This site asks a binder to cover a surface where positive and negative charges lie side by side, with only small nonpolar patches between them. Burying a charge without a partner is costly, so shape and charge have to be matched together. The target is the MGS-like domain of the carbamoyl phosphate synthase large chain from Ralstonia nicotianae, and the binder is a nanobody. All structures and outcomes here come from computational prediction, not measurement.

Target: SRLPEKGTVLMTVKDSDKPRAIEVARTLHTLGYPIVATRGTASAIEAAGIPVRVVNKVKDGRPHIVDMIKNGELALVFTTVDETRAAIADSRSIRTAALANRVTYYTTIAGARAAVEGLKHLQNLDVYDLQGLHASL

Starting nanobody: QVQLVESGGGLVQPRGSLRLSCAASGFTVSDYYTSWYRQAPGKEREMVSTIIKRSDTANYSDSVKGRFTISRDNAKNTVYLHMNSLKPEDTAVYYCNADVNEDDPWGQGTQVTVSS

Modelled complex:
Amino acid sequence: SRLPEKGTVLMTVKDSDKPRAIEVARTLHTLGYPIVATRGTASAIEAAGIPVRVVNKVKDGRPHIVDMIKNGELALVFTTVDETRAAIADSRSIRTAALANRVTYYTTIAGARAAVEGLKHLQNLDVYDLQGLHASL
Amino acid sequence: QVQLVESGGGLVQPRGSLRLSCAASGFTVSDYYTSWYRQAPGKEREMVSTIIKRSDTANYSDSVKGRFTISRDNAKNTVYLHMNSLKPEDTAVYYCNADVNEDDPWGQGTQVTVSS
Repeated sequence: SRLPEKGTVLMTVKDSDKPRAIEVARTLHTLGYPIVATRGTASAIEAAGIPVRVVNKVKDGRPHIVDMIKNGELALVFTTVDETRAAIADSRSIRTAALANRVTYYTTIAGARAAVEGLKHLQNLDVYDLQGLHASL
Repeated sequence: QVQLVESGGGLVQPRGSLRLSCAASGFTVSDYYTSWYRQAPGKEREMVSTIIKRSDTANYSDSVKGRFTISRDNAKNTVYLHMNSLKPEDTAVYYCNADVNEDDPWGQGTQVTVSS
């Protein structure tokens, strides 16, 4: 899957991932990617001073994450789950919708961290690769 | 123990007003987003309003915008939903949730019935 050059990133993470999710969110914000998050994740992100918009979990009611995916509102999805049946079902719904709508997603906080490192590289690579290629020609 | 308790529902005539309360215990309500939801019989639960945790800014669904106001009283650790110009379509059980923990259960809710 290709990493997007722009667009809104959804974050919905389990409680144990919230401290690392703040670091991910800060990097996204610095790179200019708008962030939406489920209410608990949004509370953690907002507490760190990072702008975020709230979206409902699939299980909580409408409108929710799957609605945003189907409407083409998300470029990237970070979804980590705990062991509850409800969280697993929510994650399955999100992943199924993302696949059907060609939205790249990651299911671990380590994957999300790797993805944002890739986004940093993508922004720099486009500039340096073009400059470097022209110089070598 | 994290708990949110909804109250203030009742039977009200069309175009009437009602104030719902969401009393929080076990956490400081101003540290979290809090949302009101409603569920009518046979329908999916839907978000009504959410309050942004450190500001006065609030968001509303299109169906209630201009009629409902969400507010927070930090001293009482309580979030309110002020409902004006009530319609029969507003009849539902109303719930609040903050998702302080991943597994926070829904409360019992408070019934609002709007009838002539």

Numbering runs sequentially along each chain, not by an antibody scheme. Mutations are always in the binder, and each variant is built on the current lead, the best design so far.

## K53E and R54P

In CDR2, K53 and R54 both form salt bridges with target E46 and rest against A47, while K53 also hydrogen-bonds to the target's S43 backbone. The predicted effect of K53E with R54P on binding is a large reduction. No reliable complex emerges. Plausibly, glutamate repels E46 and proline constrains the loop, but their effects cannot be separated.

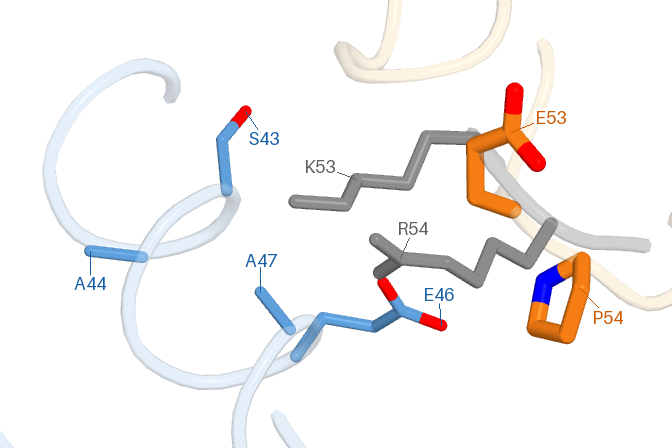
K53E and R54P overlaid on the starting pose near target S43, E46 and A47, with old side chains gray, new ones orange and target residues blue. Only one of the repeated predictions is pictured each time, with dashes for its possible hydrogen bonds; the text counts only contacts that most of the models share.

## T50V

T50, in CDR2, makes no lasting target contact. T50V is predicted to weaken binding greatly, leaving the pose uncertain. Exchanging a hydroxyl for a methyl group hardly alters size, and the contacts do not explain the loss.

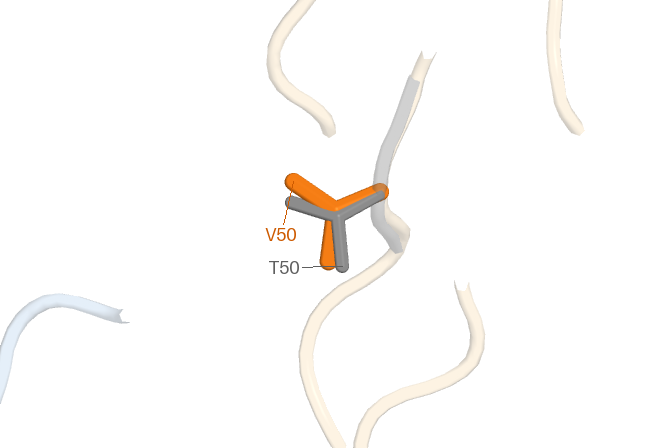
T50V overlaid on the starting pose, with no target residue close enough to draw.

## N101V and D103E

In CDR3, N101 grazes target D15, and D103 sits near the like-charged target D82. The variant carrying N101V and D103E has far lower predicted affinity than the current lead. It finds no convincing pose. A longer acid might worsen the repulsion, although valine could equally be disturbing the loop.

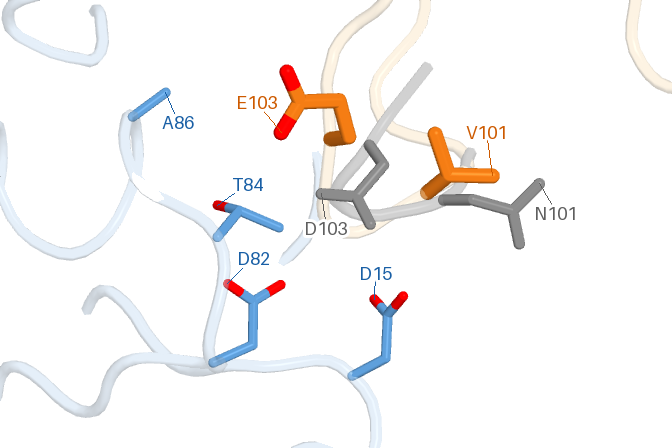
N101V and D103E overlaid on the starting pose near target D15, D82 and T84.

## Y33H

Y33, in CDR1, lies against target R39, A42, S43, E46 and V54, with a backbone hydrogen bond to S43. The modelled effect of Y33H is a large loss of binding, with no dependable pose. The smaller, polar ring may cover this partly nonpolar patch poorly.

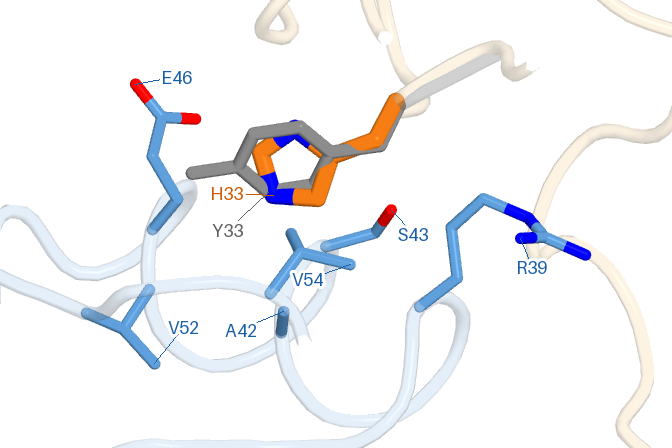
Y33H overlaid on the starting pose near target R39, A42, S43, E46 and V54.

## Y33L

Y33L replaces the same tyrosine, and its packing from target R39 across to V54, with an aliphatic side chain. It is predicted to weaken binding sharply, and the placement becomes uncertain. Hydrophobicity alone seems insufficient here.

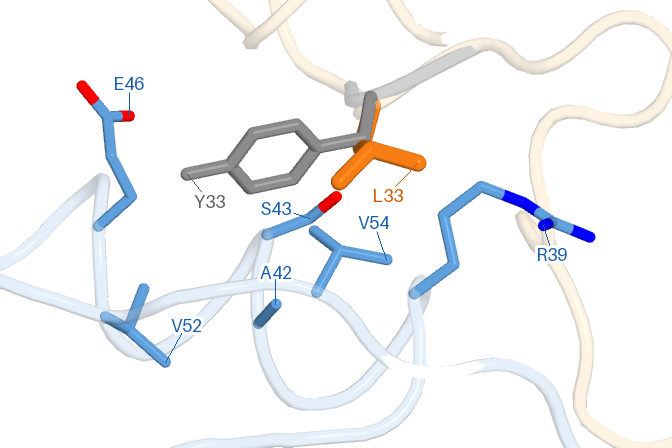
Y33L overlaid on the starting pose near target R39, A42, S43, E46 and V54.

## N97S and V100F

In CDR3, N97 has a backbone hydrogen bond with target R39, while V100 has no regular partner. With N97S and V100F, computed affinity is far lower and no pose is trustworthy. Either mutation might reshape the loop beside R39.

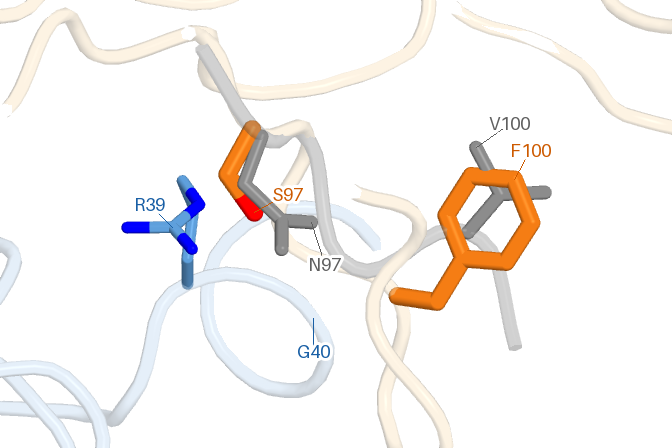
N97S and V100F overlaid on the starting pose near target R39 and G40.

## Y33I and T34Q

Y33I again replaces the tyrosine spanning target R39, A42, S43, E46 and V54, while T34Q changes a CDR1 neighbour that only brushes R39. The predicted effect on binding is an improvement, and this variant becomes the current lead.

I33 keeps the tyrosine's contacts except E46, and Q34 still only brushes R39. Target E46 now packs against binder I52 and gains a backbone hydrogen bond with R54, losing its salt bridges to K53 and R54. Compact isoleucine may let CDR2 settle differently, but neither mutation can take sole credit.

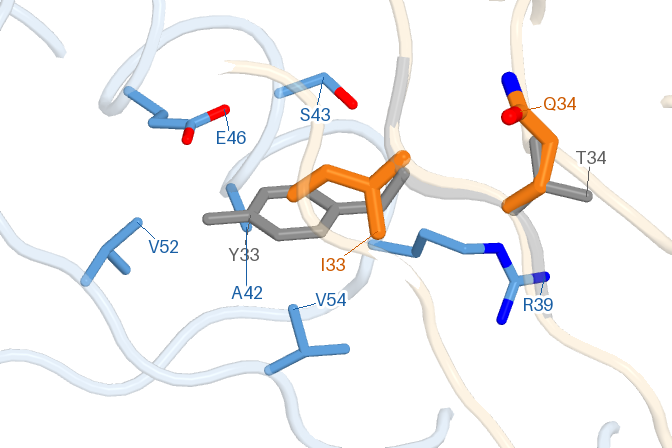
Y33I and T34Q near target R39, A42, S43, E46 and V54.

## I33L

I33 rests on target R39, A42, S43 and V54. I33L is predicted to weaken binding greatly, with no credible pose. Because these residues are isomers, shape is the likely issue: isoleucine branches nearer the backbone, and leucine fares badly in both backgrounds.

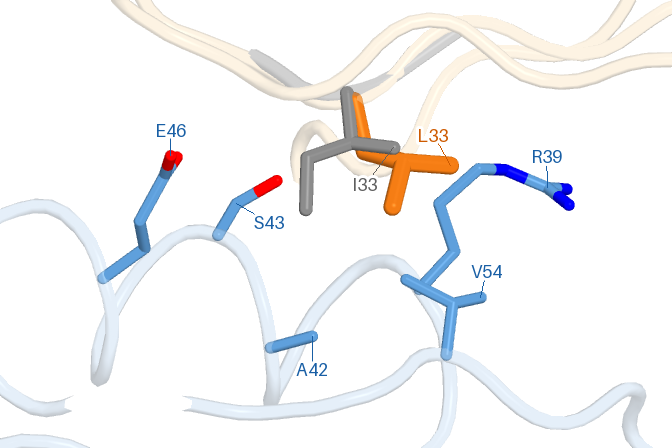
I33L overlaid on the lead's pose near target R39, A42, S43 and V54.

## I33F

I33F puts a ring where isoleucine meets target R39, A42, S43 and V54. Predicted affinity is far lower, and the pose is unresolved. Tyrosine is accommodated in the starting design, so bulk alone is a weak explanation; the missing hydroxyl or the neighbouring Q34 may matter.

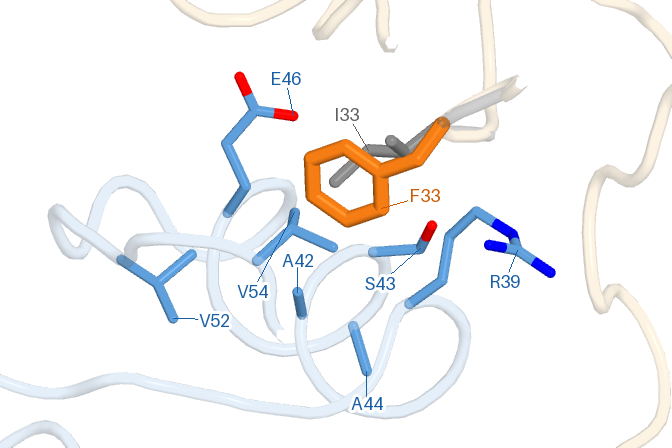
I33F overlaid on the lead's pose near target R39, A42, S43 and V54.

## S35D and E102P

S35, in CDR1, packs against and hydrogen-bonds to target R39. E102, in CDR3, forms salt bridges with target K18 and K57, touches K14, and has a backbone hydrogen bond with the like-charged D15. The computed effect of S35D with E102P is a large reduction in binding, without a reliable complex. Proline lacks both the charge and the backbone NH, a plausible cause, though S35D may contribute.

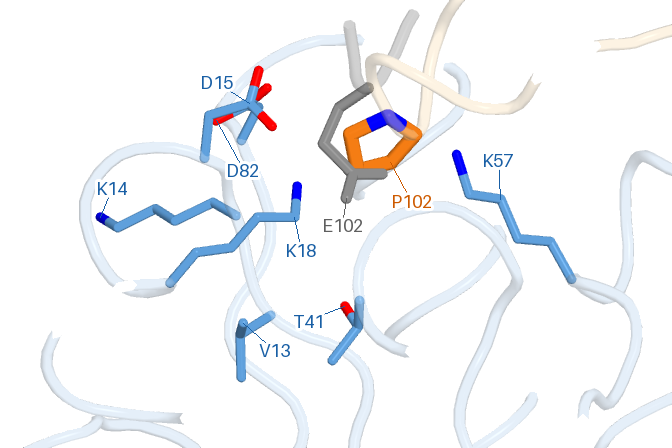
E102P overlaid on the lead's pose near target K14, D15, K18 and K57.

## D99H and E102D

D99, in CDR3, forms salt bridges with target R39 and K57 despite lying near D60, and E102 reaches K18 and K57. D99H with E102D is predicted to weaken binding severely, and the pose is doubtful. Removing one acid and shortening the other probably leaves these basic residues poorly paired.

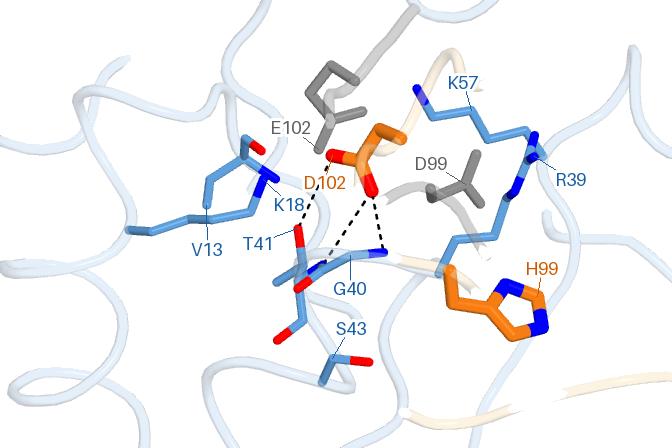
D99H and E102D near target K18, R39 and K57.

## I52F

I52, in CDR2, leans on target E46. Variant I52F has higher predicted affinity and becomes the current lead.

F52 keeps E46 and also reaches target V54, suggesting that the ring covers nonpolar surface beyond isoleucine's reach. The backbone hydrogen bond with E46 passes from binder R54 to K53, and D103 loses a hydrogen bond to target T84.

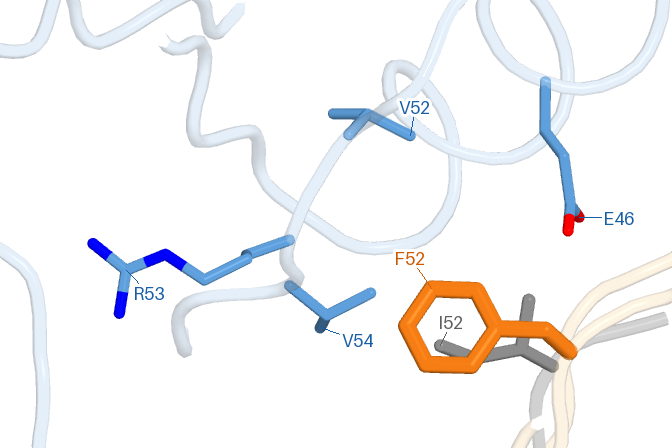
I52F near target E46, V52, R53 and V54.

## R54F and N97L

Binder R54 now only skims target E46, while N97 packs on target R39 and keeps its backbone hydrogen bond. The predicted effect of R54F with N97L is a large drop in binding, with no settled pose. Both put nonpolar groups beside charges, which may be costly, but neither is tested alone.

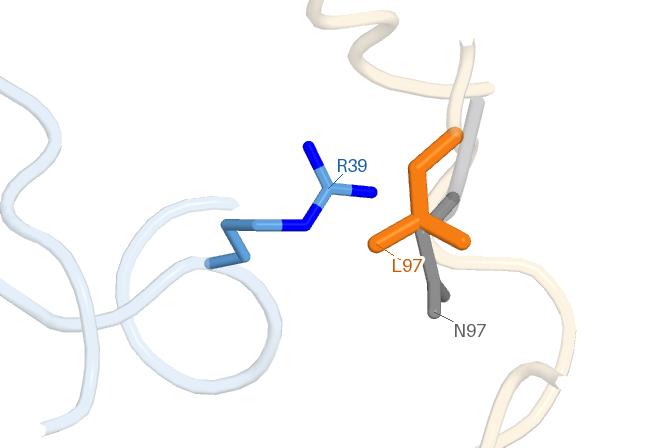
N97L beside target R39.

## D99Y

D99Y removes the acid that pairs with target R39 and K57. It is predicted to weaken binding greatly, and no convincing complex forms. This single mutation suggests that those salt bridges outweigh repulsion from target D60, although tyrosine's bulk could also hurt.

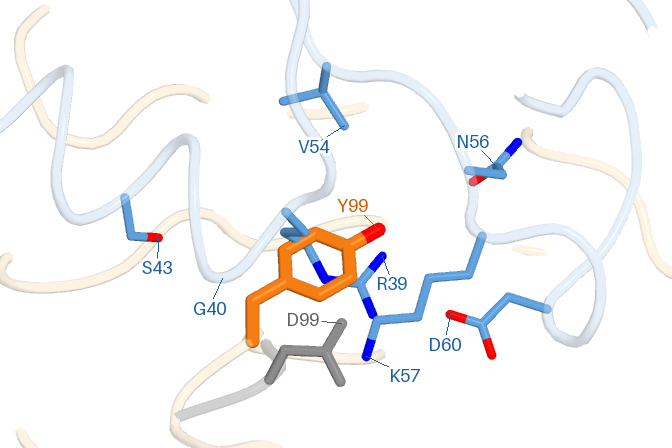
D99Y overlaid on the lead's pose near target R39, K57 and D60.

## Y32W

Y32, in CDR1, makes only glancing contact with target S43. Variant Y32W has lower predicted affinity than the current lead. W32 packs against S43, and D103 regains its hydrogen bond to target T84. These gains do not explain the decline: more contact need not mean a better design.

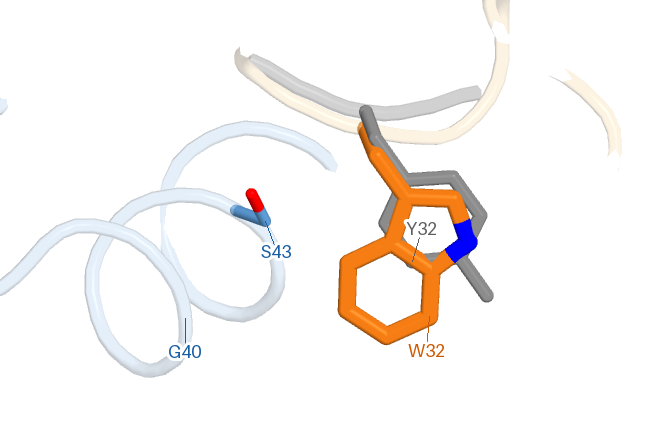
Y32W near target G40 and S43.

## F52L and D103T

F52 covers target E46 and V54, while D103 now forms salt bridges with target K57 and K59. The modelled effect of F52L with D103T on binding is a large reduction.

L52 touches E46 but misses V54, and T103 has no lasting contact. Binder D104 picks up K59 but sits near the like-charged target D60, while S35 and K53 lose packing on R39 and E46, respectively. Lost nonpolar coverage and lost charge pairing could both contribute.

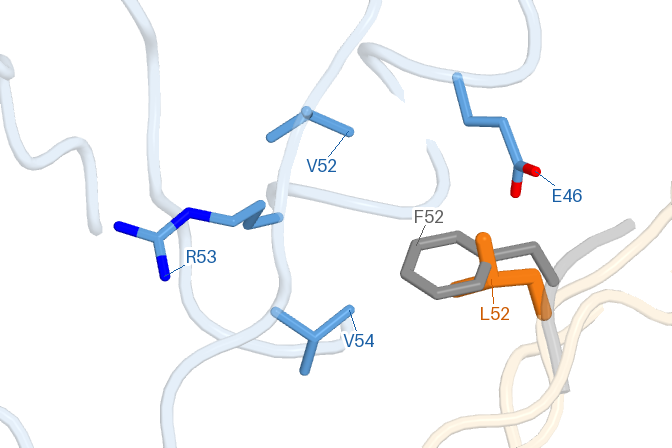
F52L near target E46, V52, R53 and V54.

## Y32T

Y32T shrinks the tyrosine that grazes target S43. It is predicted to weaken binding greatly.

T32 makes no persistent contact, and neighbouring I33 loses target A42, V54 and its hydrogen bond to S43. New contacts elsewhere, including F52 with target A42, apparently do not compensate. Since both larger and smaller replacements do worse, tyrosine may be the right size to position CDR1.

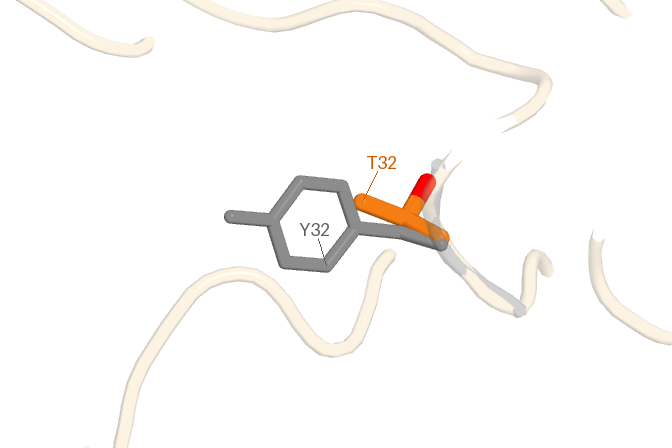
Y32T with the earlier binder overlaid on the new pose, and no target residue close enough to draw.

## What this target wants

The best design carries Y33I, T34Q and I52F. Its predicted binding is far better than the start's, with a confidently modelled interface.

Final nanobody: QVQLVESGGGLVQPRGSLRLSCAASGFTVSDYIQSWYRQAPGKEREMVSTIFKRSDTANYSDSVKGRFTISRDNAKNTVYLHMNSLKPEDTAVYYCNADVNEDDPWGQGTQVTVSS

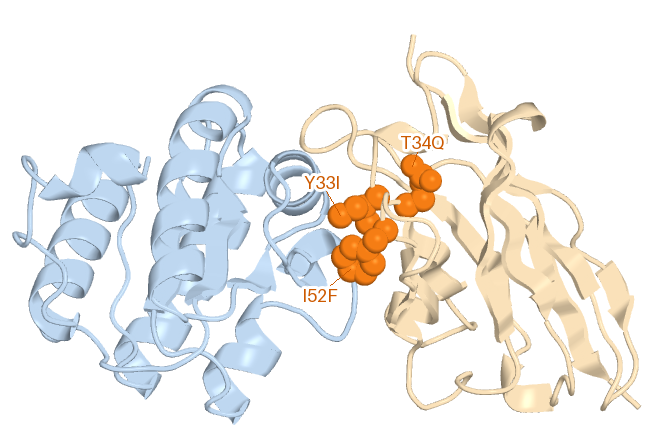
The final complex, with the target pale blue, the binder pale orange and the changed side chains as orange spheres.

The predictions favor close nonpolar packing beside well-paired charges. Isoleucine at binder 33, accompanied by Q34, fits target R39, A42, S43 and V54, and phenylalanine at 52 spans E46 and V54. In CDR3, they favor keeping the acids: D99 for target R39 and K57, E102 for K18 and K57, and D103 for K57 and K59. The evidence is most direct for D99, as the others change only in pairs.

Small, polar S35 and N97 flank target R39, and K53 contacts E46 and A47. Framework residues Y37, E44, R45, M47 and W106 hold the target surface around N56, D60 and R62, but no variant tests them.

The predictions disfavor leucine, histidine or phenylalanine at 33, and losing the negative charge at 99. They also favor leaving Y32 and T50 in place, even though these residues have little or no contact with the target.